Designing a nanobody against a Hydra ribonuclease P subunit

A phenylalanine on a target loop, touched by all three binding loops (CDRs) of the starting nanobody, marks this site on the ribonuclease P protein subunit p14-like of Hydra vulgaris. Every structure here, like every rise or fall in binding, is a computed prediction that no measurement has confirmed.

Target sequence: MGKKKNVDNSITLLVHLELEDATQLTQFEYECAILSALESLHGQIGSAINFDIESYDQSFAKLTLNKSDMIKFWSALSLYGYYEGKRCAFRVAYDCQKINH

Starting nanobody: QVQLVESGGGLVQAGGSLRLSCAASGFTFPILQMRWYRQAPGKEREWVAAILWDSGRTYYADSVKGRFTISRDNAKNTVYLQMNSLKPEDTAVYYCNVLSAGEGLDLEDYWGQGTQVTVSA

Predicted starting complex, target first:
Amino acid sequence: MGKKKNVDNSITLLVHLELEDATQLTQFEYECAILSALESLHGQIGSAINFDIESYDQSFAKLTLNKSDMIKFWSALSLYGYYEGKRCAFRVAYDCQKINH
Amino acid sequence: QVQLVESGGGLVQAGGSLRLSCAASGFTFPILQMRWYRQAPGKEREWVAAILWDSGRTYYADSVKGRFTISRDNAKNTVYLQMNSLKPEDTAVYYCNVLSAGEGLDLEDYWGQGTQVTVSA
């Protein structure tokens, strides 16, 4: 069976996680931090949001997710301030021209 | 054309110091991070230190914490590695690595050719 045109239904984000003590996370730990942020703000609805980590390199990840989830996803990451007792900050960009803001 | 030029390697006695430099040019997409890796003979390449290009926040492998300092000069697109209290175990080829955002937000990394550091007992 053919698939629908999905390009207009997805969004690609560059996500950076900065920790206060400069700890480097494995990709698994990084994904767990994202899931914790989603669950923290939105509960089970947040943890049900699907996203794919397409590549990961030392706290930078290229992600894809459904556009319909973008507001929930971005807001949860932006509001998440602590990971395992350490202050943290997620930074999210959707455009190479805006990475340095 | 992207170029990474490392310099500053050499032979030094244990306890001594060296300063490595890596100058980057030719990038058309934003630089996200600059890093140092090293590879000793017969071993896998290992990460040593990194600096976030925008914020300047630094990261270090446990084996070099307190002895090595990474720093940058954004105007020159140059990263430095100050290596103090050198040990024979630090003997390796040191590689500069740049993480850049690419087209479609792809993560792309670029490698220099390396500079030899030899620490004699």

Numbering runs sequentially along each chain, without an antibody scheme. That phenylalanine is target Phe60. Nearby lie target strands bearing Leu14, His16, Glu18, Asp57, Lys62 and Tyr94. Each mutant carries swaps in the binder and is compared with the incumbent, the best design so far, from which it is made.

1. Problem: Do Ala101→Glu and Asp106→Gly together raise affinity? Solution: No, predicted affinity falls sharply. In CDR3, Ala101 only grazes target Cys96 and Ile99, while Asp106 forms a salt bridge with target Lys62. The mutant cannot be placed reliably. Glycine cannot keep that bridge, and glutamate brings charge near nonpolar residues, so either swap could be responsible.

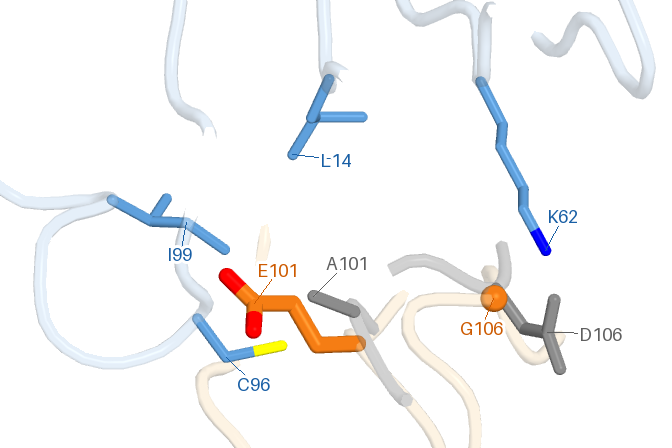
Asp106→Gly and Ala101→Glu are laid onto the earlier pose near target Leu14, Lys62, Cys96 and Ile99, with old side chains gray, new ones orange and target residues blue. Here and below, any dashes link polar atoms that lie close in one sampled model; only those that persist from model to model count as bonds in the text.

2. Problem: Does the Arg57→Met mutant outperform the incumbent? Solution: No, it is predicted to underperform badly. Arg57 in CDR2 lies against target Glu18 and Glu20, pairs with the charge of Glu18, and hydrogen-bonds to the backbone of Leu19 and Glu20. The mutant's pose is uncertain. Methionine has length but no charge or hydrogen-bond donor, which probably suits this acidic patch poorly.

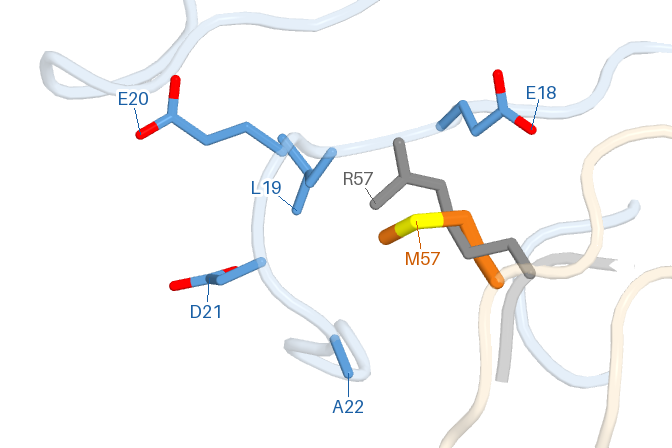
Arg57→Met is shown beside target Glu18 through Ala22.

3. Problem: Do Leu99→Tyr and Gly102→His impair binding? Solution: Yes, predicted binding is severely impaired. In CDR3, Leu99 rests on target Asp57 and Phe60, and Gly102 just brushes target Cys96. No dependable pose emerges. Both swaps add bulk and might crowd the interface, but this mutant cannot separate their effects.

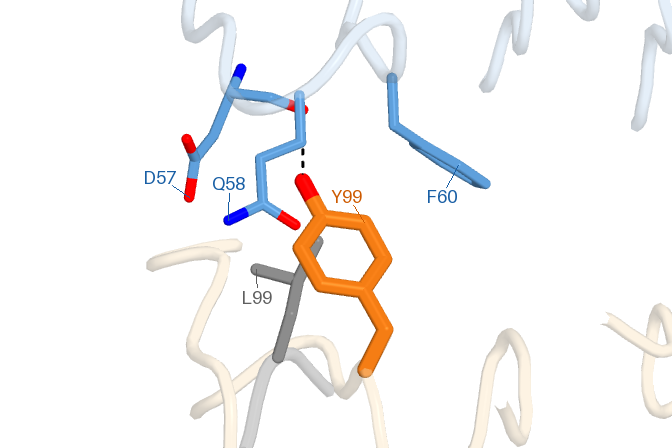
Leu99→Tyr is shown with target Asp57, Gln58 and Phe60.

4. Problem: What is the verdict on Leu52→Ile with Arg57→Asn? Solution: Detrimental, by prediction. Leu52 in CDR2 sits against target His16, Glu18 and Phe60, next to the acidic patch that binder Arg57 holds. The mutant's placement is unresolved. Isoleucine branches closer to the backbone, and asparagine is short and neutral, so the loss may reflect shape, charge or both.

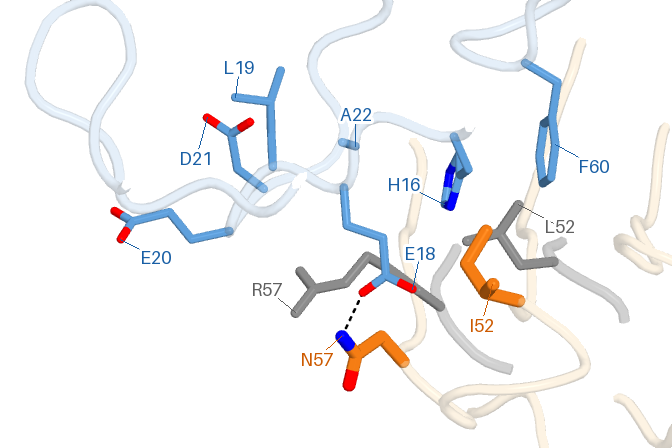
Leu52→Ile and Arg57→Asn are shown with target His16, Glu18 through Ala22, and Phe60.

5. Problem: What's the likely effect of Leu107→Ile? Solution: Likely a large loss in binding. Leu107 in CDR3 nestles against target Ser55, Tyr56, Phe60 and Ala61, whereas the mutant finds no convincing position. The two side chains match in size and are both nonpolar, suggesting that the branch point matters, either for fit or for the loop's conformation.

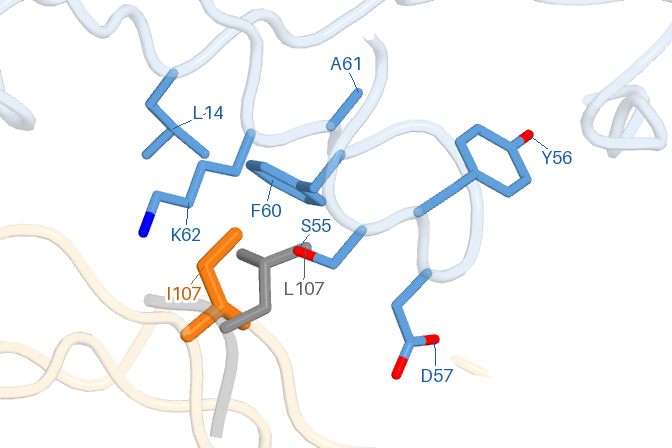
Leu107→Ile is laid onto the earlier pose among target Leu14, Ser55 through Asp57, and Phe60 through Lys62.

6. Problem: Is binding lower or higher after Leu52→Phe? Solution: Lower, as modelled. Leucine's contacts with target His16, Glu18 and Phe60 give way to an uncertain pose. A ring might seem a natural partner for histidine and phenylalanine, but this spot appears to prefer leucine's shape to a larger, flatter group.

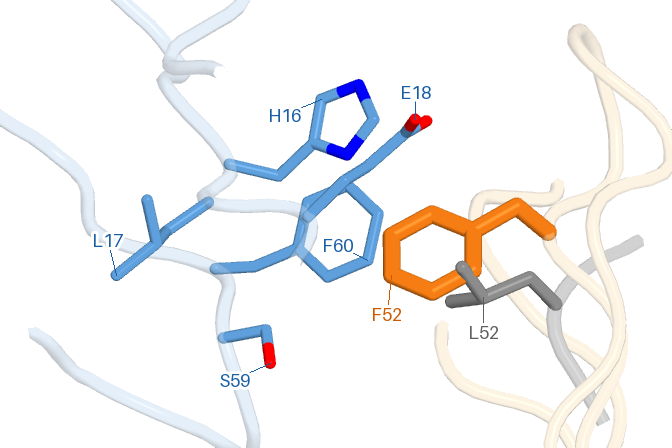
Leu52→Phe is shown with target His16, Leu17, Glu18, Ser59 and Phe60.

7. Problem: Do Tyr59→Phe and Gly102→Lys make a gain-of-affinity pair? Solution: No, they greatly reduce computed affinity. Tyr59 in CDR2 leans on target Ala22, and Gly102 in CDR3 skims target Cys96. The mutant has no trustworthy pose. One swap removes a hydroxyl, while the other puts a long, charged chain at a flexible loop position, and the old contacts do not reveal which matters.

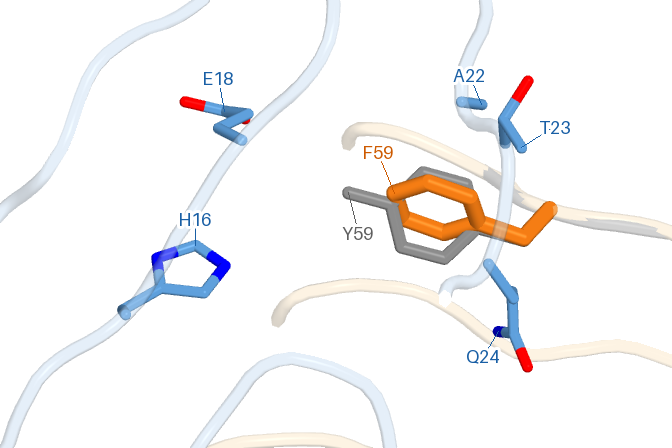
Tyr59→Phe is laid onto the earlier pose near target His16, Glu18, Ala22, Thr23 and Gln24.

8. Problem: Does the mutant with Gln33→Leu and Arg57→Phe bind better than the incumbent? Solution: No, it is predicted to do far worse. Gln33 in CDR1 makes only glancing contact with target Gln58 and Phe60, while Arg57 engages the acidic patch. The complex is again unresolved. Losing the charge at binder position 57 could suffice, as with methionine, so little can be concluded about leucine at 33.

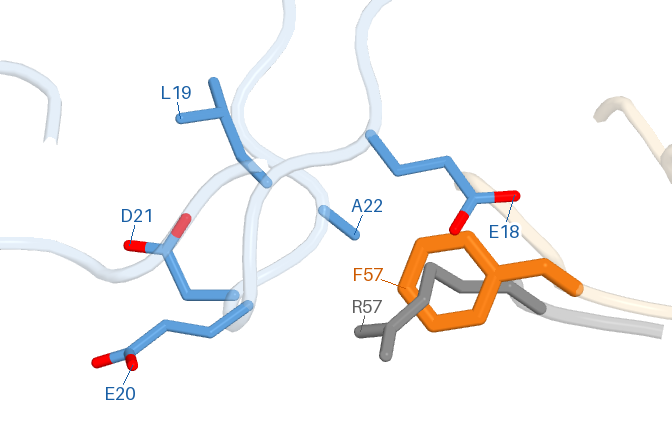
Arg57→Phe is shown beside target Glu18 through Ala22.

9. Problem: Do Arg57→Lys and Asp109→Arg impair binding? Solution: No, they improve predicted binding, and this mutant becomes the incumbent. Lys57 still lies along target Glu18 and Glu20, though without arginine's salt bridge and backbone hydrogen bonds. In CDR3, Asp109 sits close to the like charge of target Asp57, whereas Arg109 forms a salt bridge with it. Elsewhere, binder Leu32, Arg35 and Tyr37 lose their respective links to target Leu14, Asp57 and Gln58. Turning repulsion into attraction plausibly outweighs these losses, although neither swap is tested alone.

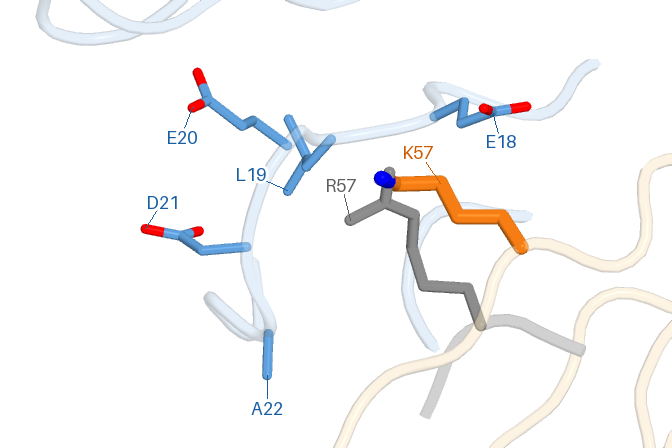
Arg57→Lys is shown beside target Glu18 through Ala22.

10. Problem: What is the verdict on Leu52→Thr with Glu103→His? Solution: Strongly detrimental, in the prediction. Thr52 keeps target His16 but loses Glu18 and Phe60. Position 103 in CDR3 has no stable target contact with either side chain. The pose shifts, with binder Pro30 and Leu105 leaving target Tyr94 and binder Leu107 leaving target Leu14. Threonine may be too small and polar to replace leucine, though the histidine could also contribute.

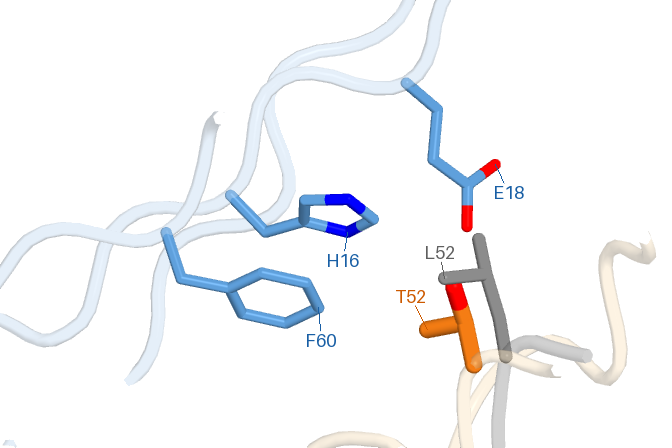
Leu52→Thr is shown with target His16, Glu18 and Phe60.

11. Problem: What's the likely effect of Leu32→Arg with Leu107→Asp? Solution: Likely a steep loss in binding. Leu32 in CDR1 touches target Phe60, and Leu107 now covers target Leu14, Tyr56, Phe60 and Ala61. The mutant cannot be positioned with confidence. Both swaps put charge against a largely nonpolar surface, where shedding water would probably be costly.

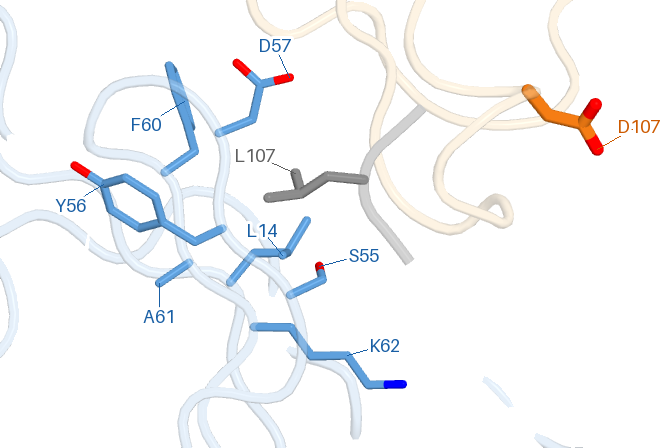
Leu107→Asp is laid onto the earlier pose among target Leu14, Ser55 through Asp57, and Phe60 through Lys62.

12. Problem: Is binding lower or higher after Leu32→Phe and Arg109→Asn? Solution: Much lower, as computed. The incumbent has Leu32 against target Phe60 and Arg109 paired with target Asp57, but the mutant yields no reliable arrangement. Asparagine cannot form that salt bridge, and the added ring may crowd its neighbours. Either could explain the drop.

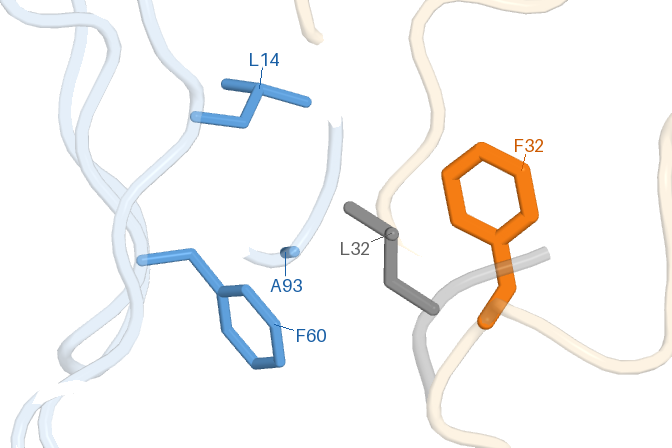
Leu32→Phe is laid onto the earlier pose near target Leu14, Phe60 and Ala93.

13. Problem: Is Leu105→Phe a gain-of-affinity swap? Solution: Yes, predicted affinity improves, and the swap joins the incumbent. Leu105 in CDR3 touches target Thr12, Leu14, Tyr94 and Cys96. Phe105 keeps Leu14 and Tyr94 and trades the others for Leu13, Lys62, Ala93 and Asp95. Binder Leu32 regains target Leu14, while binder Pro30, Arg35 and Leu107 lose touch with target Tyr94, Gln58 and Leu14, respectively. The broad ring seems to cover these strands more fully than leucine does.

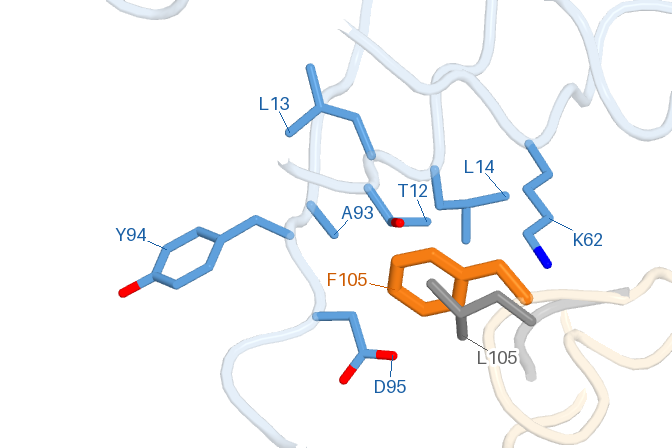
Leu105→Phe is shown with target Thr12 through Leu14, Lys62, and Ala93 through Asp95.

14. Problem: Does the mutant with Leu99→Tyr alone outperform the incumbent? Solution: No, it is predicted to fall far short. Leu99 contacts target Asp57 and Phe60. Tyr99 keeps Asp57 and reaches target Gln58, to which it hydrogen-bonds, but gives up Phe60. The new bond apparently cannot repay the lost nonpolar contact, and the same swap may account for the loss in mutant 3.

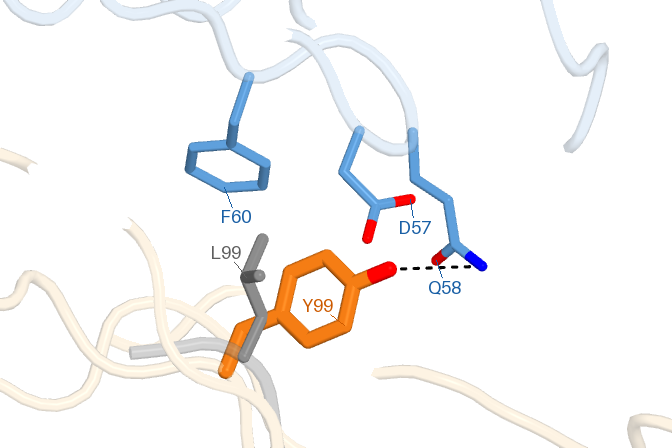
Leu99→Tyr is shown with target Asp57, Gln58 and Phe60.

15. Problem: Does Gln33→Met impair binding? Solution: No, modelled binding improves, making this the new incumbent. Gln33 by now rests on target Phe60, and Met33 lies against both Phe60 and target Gln58. Binder Arg35 recovers its salt bridge with target Asp57, framework Trp47 meets target Gln24, and binder Arg109 hydrogen-bonds to the backbone of target Tyr56. A flexible, nonpolar chain probably suits the ring better than an amide and helps the surrounding contacts settle.

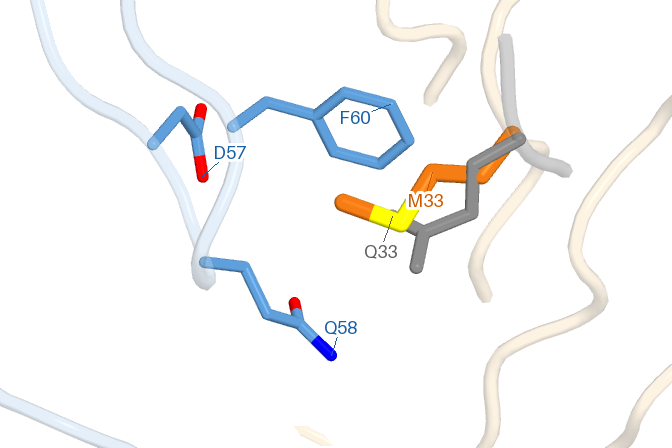
Gln33→Met is shown with target Asp57, Gln58 and Phe60.

16. Problem: What is the verdict on Met33→Gly? Solution: Highly detrimental, by prediction, so methionine stays. Its contacts with target Gln58 and Phe60 vanish, and the binder adopts another pose, in which Gly33 only grazes target Phe28. A side chain here appears to help hold the nanobody at this site.

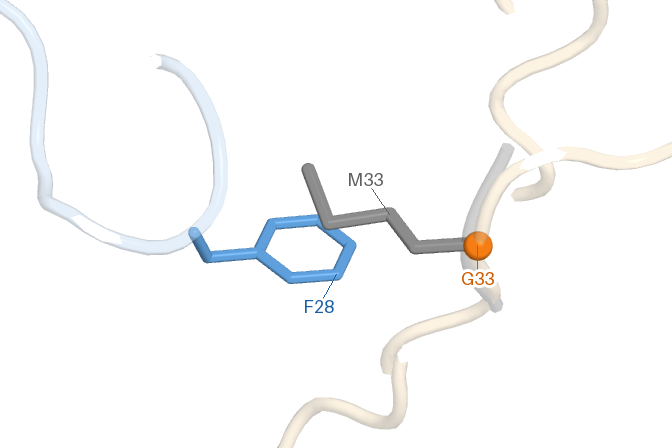
Met33→Gly is shown near target Phe28, with the old binder laid onto the new pose.

The best design overall is mutant 15, which carries Gln33→Met, Arg57→Lys, Leu105→Phe and Asp109→Arg. It is predicted to bind far better than the start, with a confidently modelled interface.

Final nanobody: QVQLVESGGGLVQAGGSLRLSCAASGFTFPILMMRWYRQAPGKEREWVAAILWDSGKTYYADSVKGRFTISRDNAKNTVYLQMNSLKPEDTAVYYCNVLSAGEGFDLERYWGQGTQVTVSA

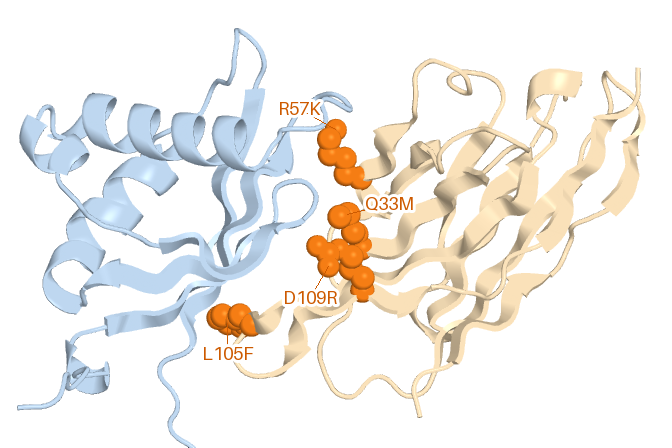
The final complex shows the target in pale blue, the binder in pale orange, and side chains that differ from the start as orange spheres.

The predictions favor surrounding target Phe60 with nonpolar side chains of particular shapes: leucine at binder positions 32, 52, 99 and 107, and methionine at 33. An aromatic ring is favored at binder 105, across the strands bearing target Leu14 and Tyr94.

Around this core, they favor complementary charges: binder Lys57 near target Glu18 and Glu20, binder Arg35 and Arg109 at target Asp57, and binder Asp106 at target Lys62. Binder Trp47 and Tyr59 support the edge near target Ala22, and the backbone of binder Gly104 hydrogen-bonds to target Lys62. The evidence for the charges rests largely on modelled contacts and paired swaps.

Single swaps argue against phenylalanine at binder 52, tyrosine at 99, isoleucine at 107, glycine at 33 and methionine at 57. Less directly, the predictions also discourage placing charge against the nonpolar core, enlarging binder Gly102, or facing target Asp57 with another acid.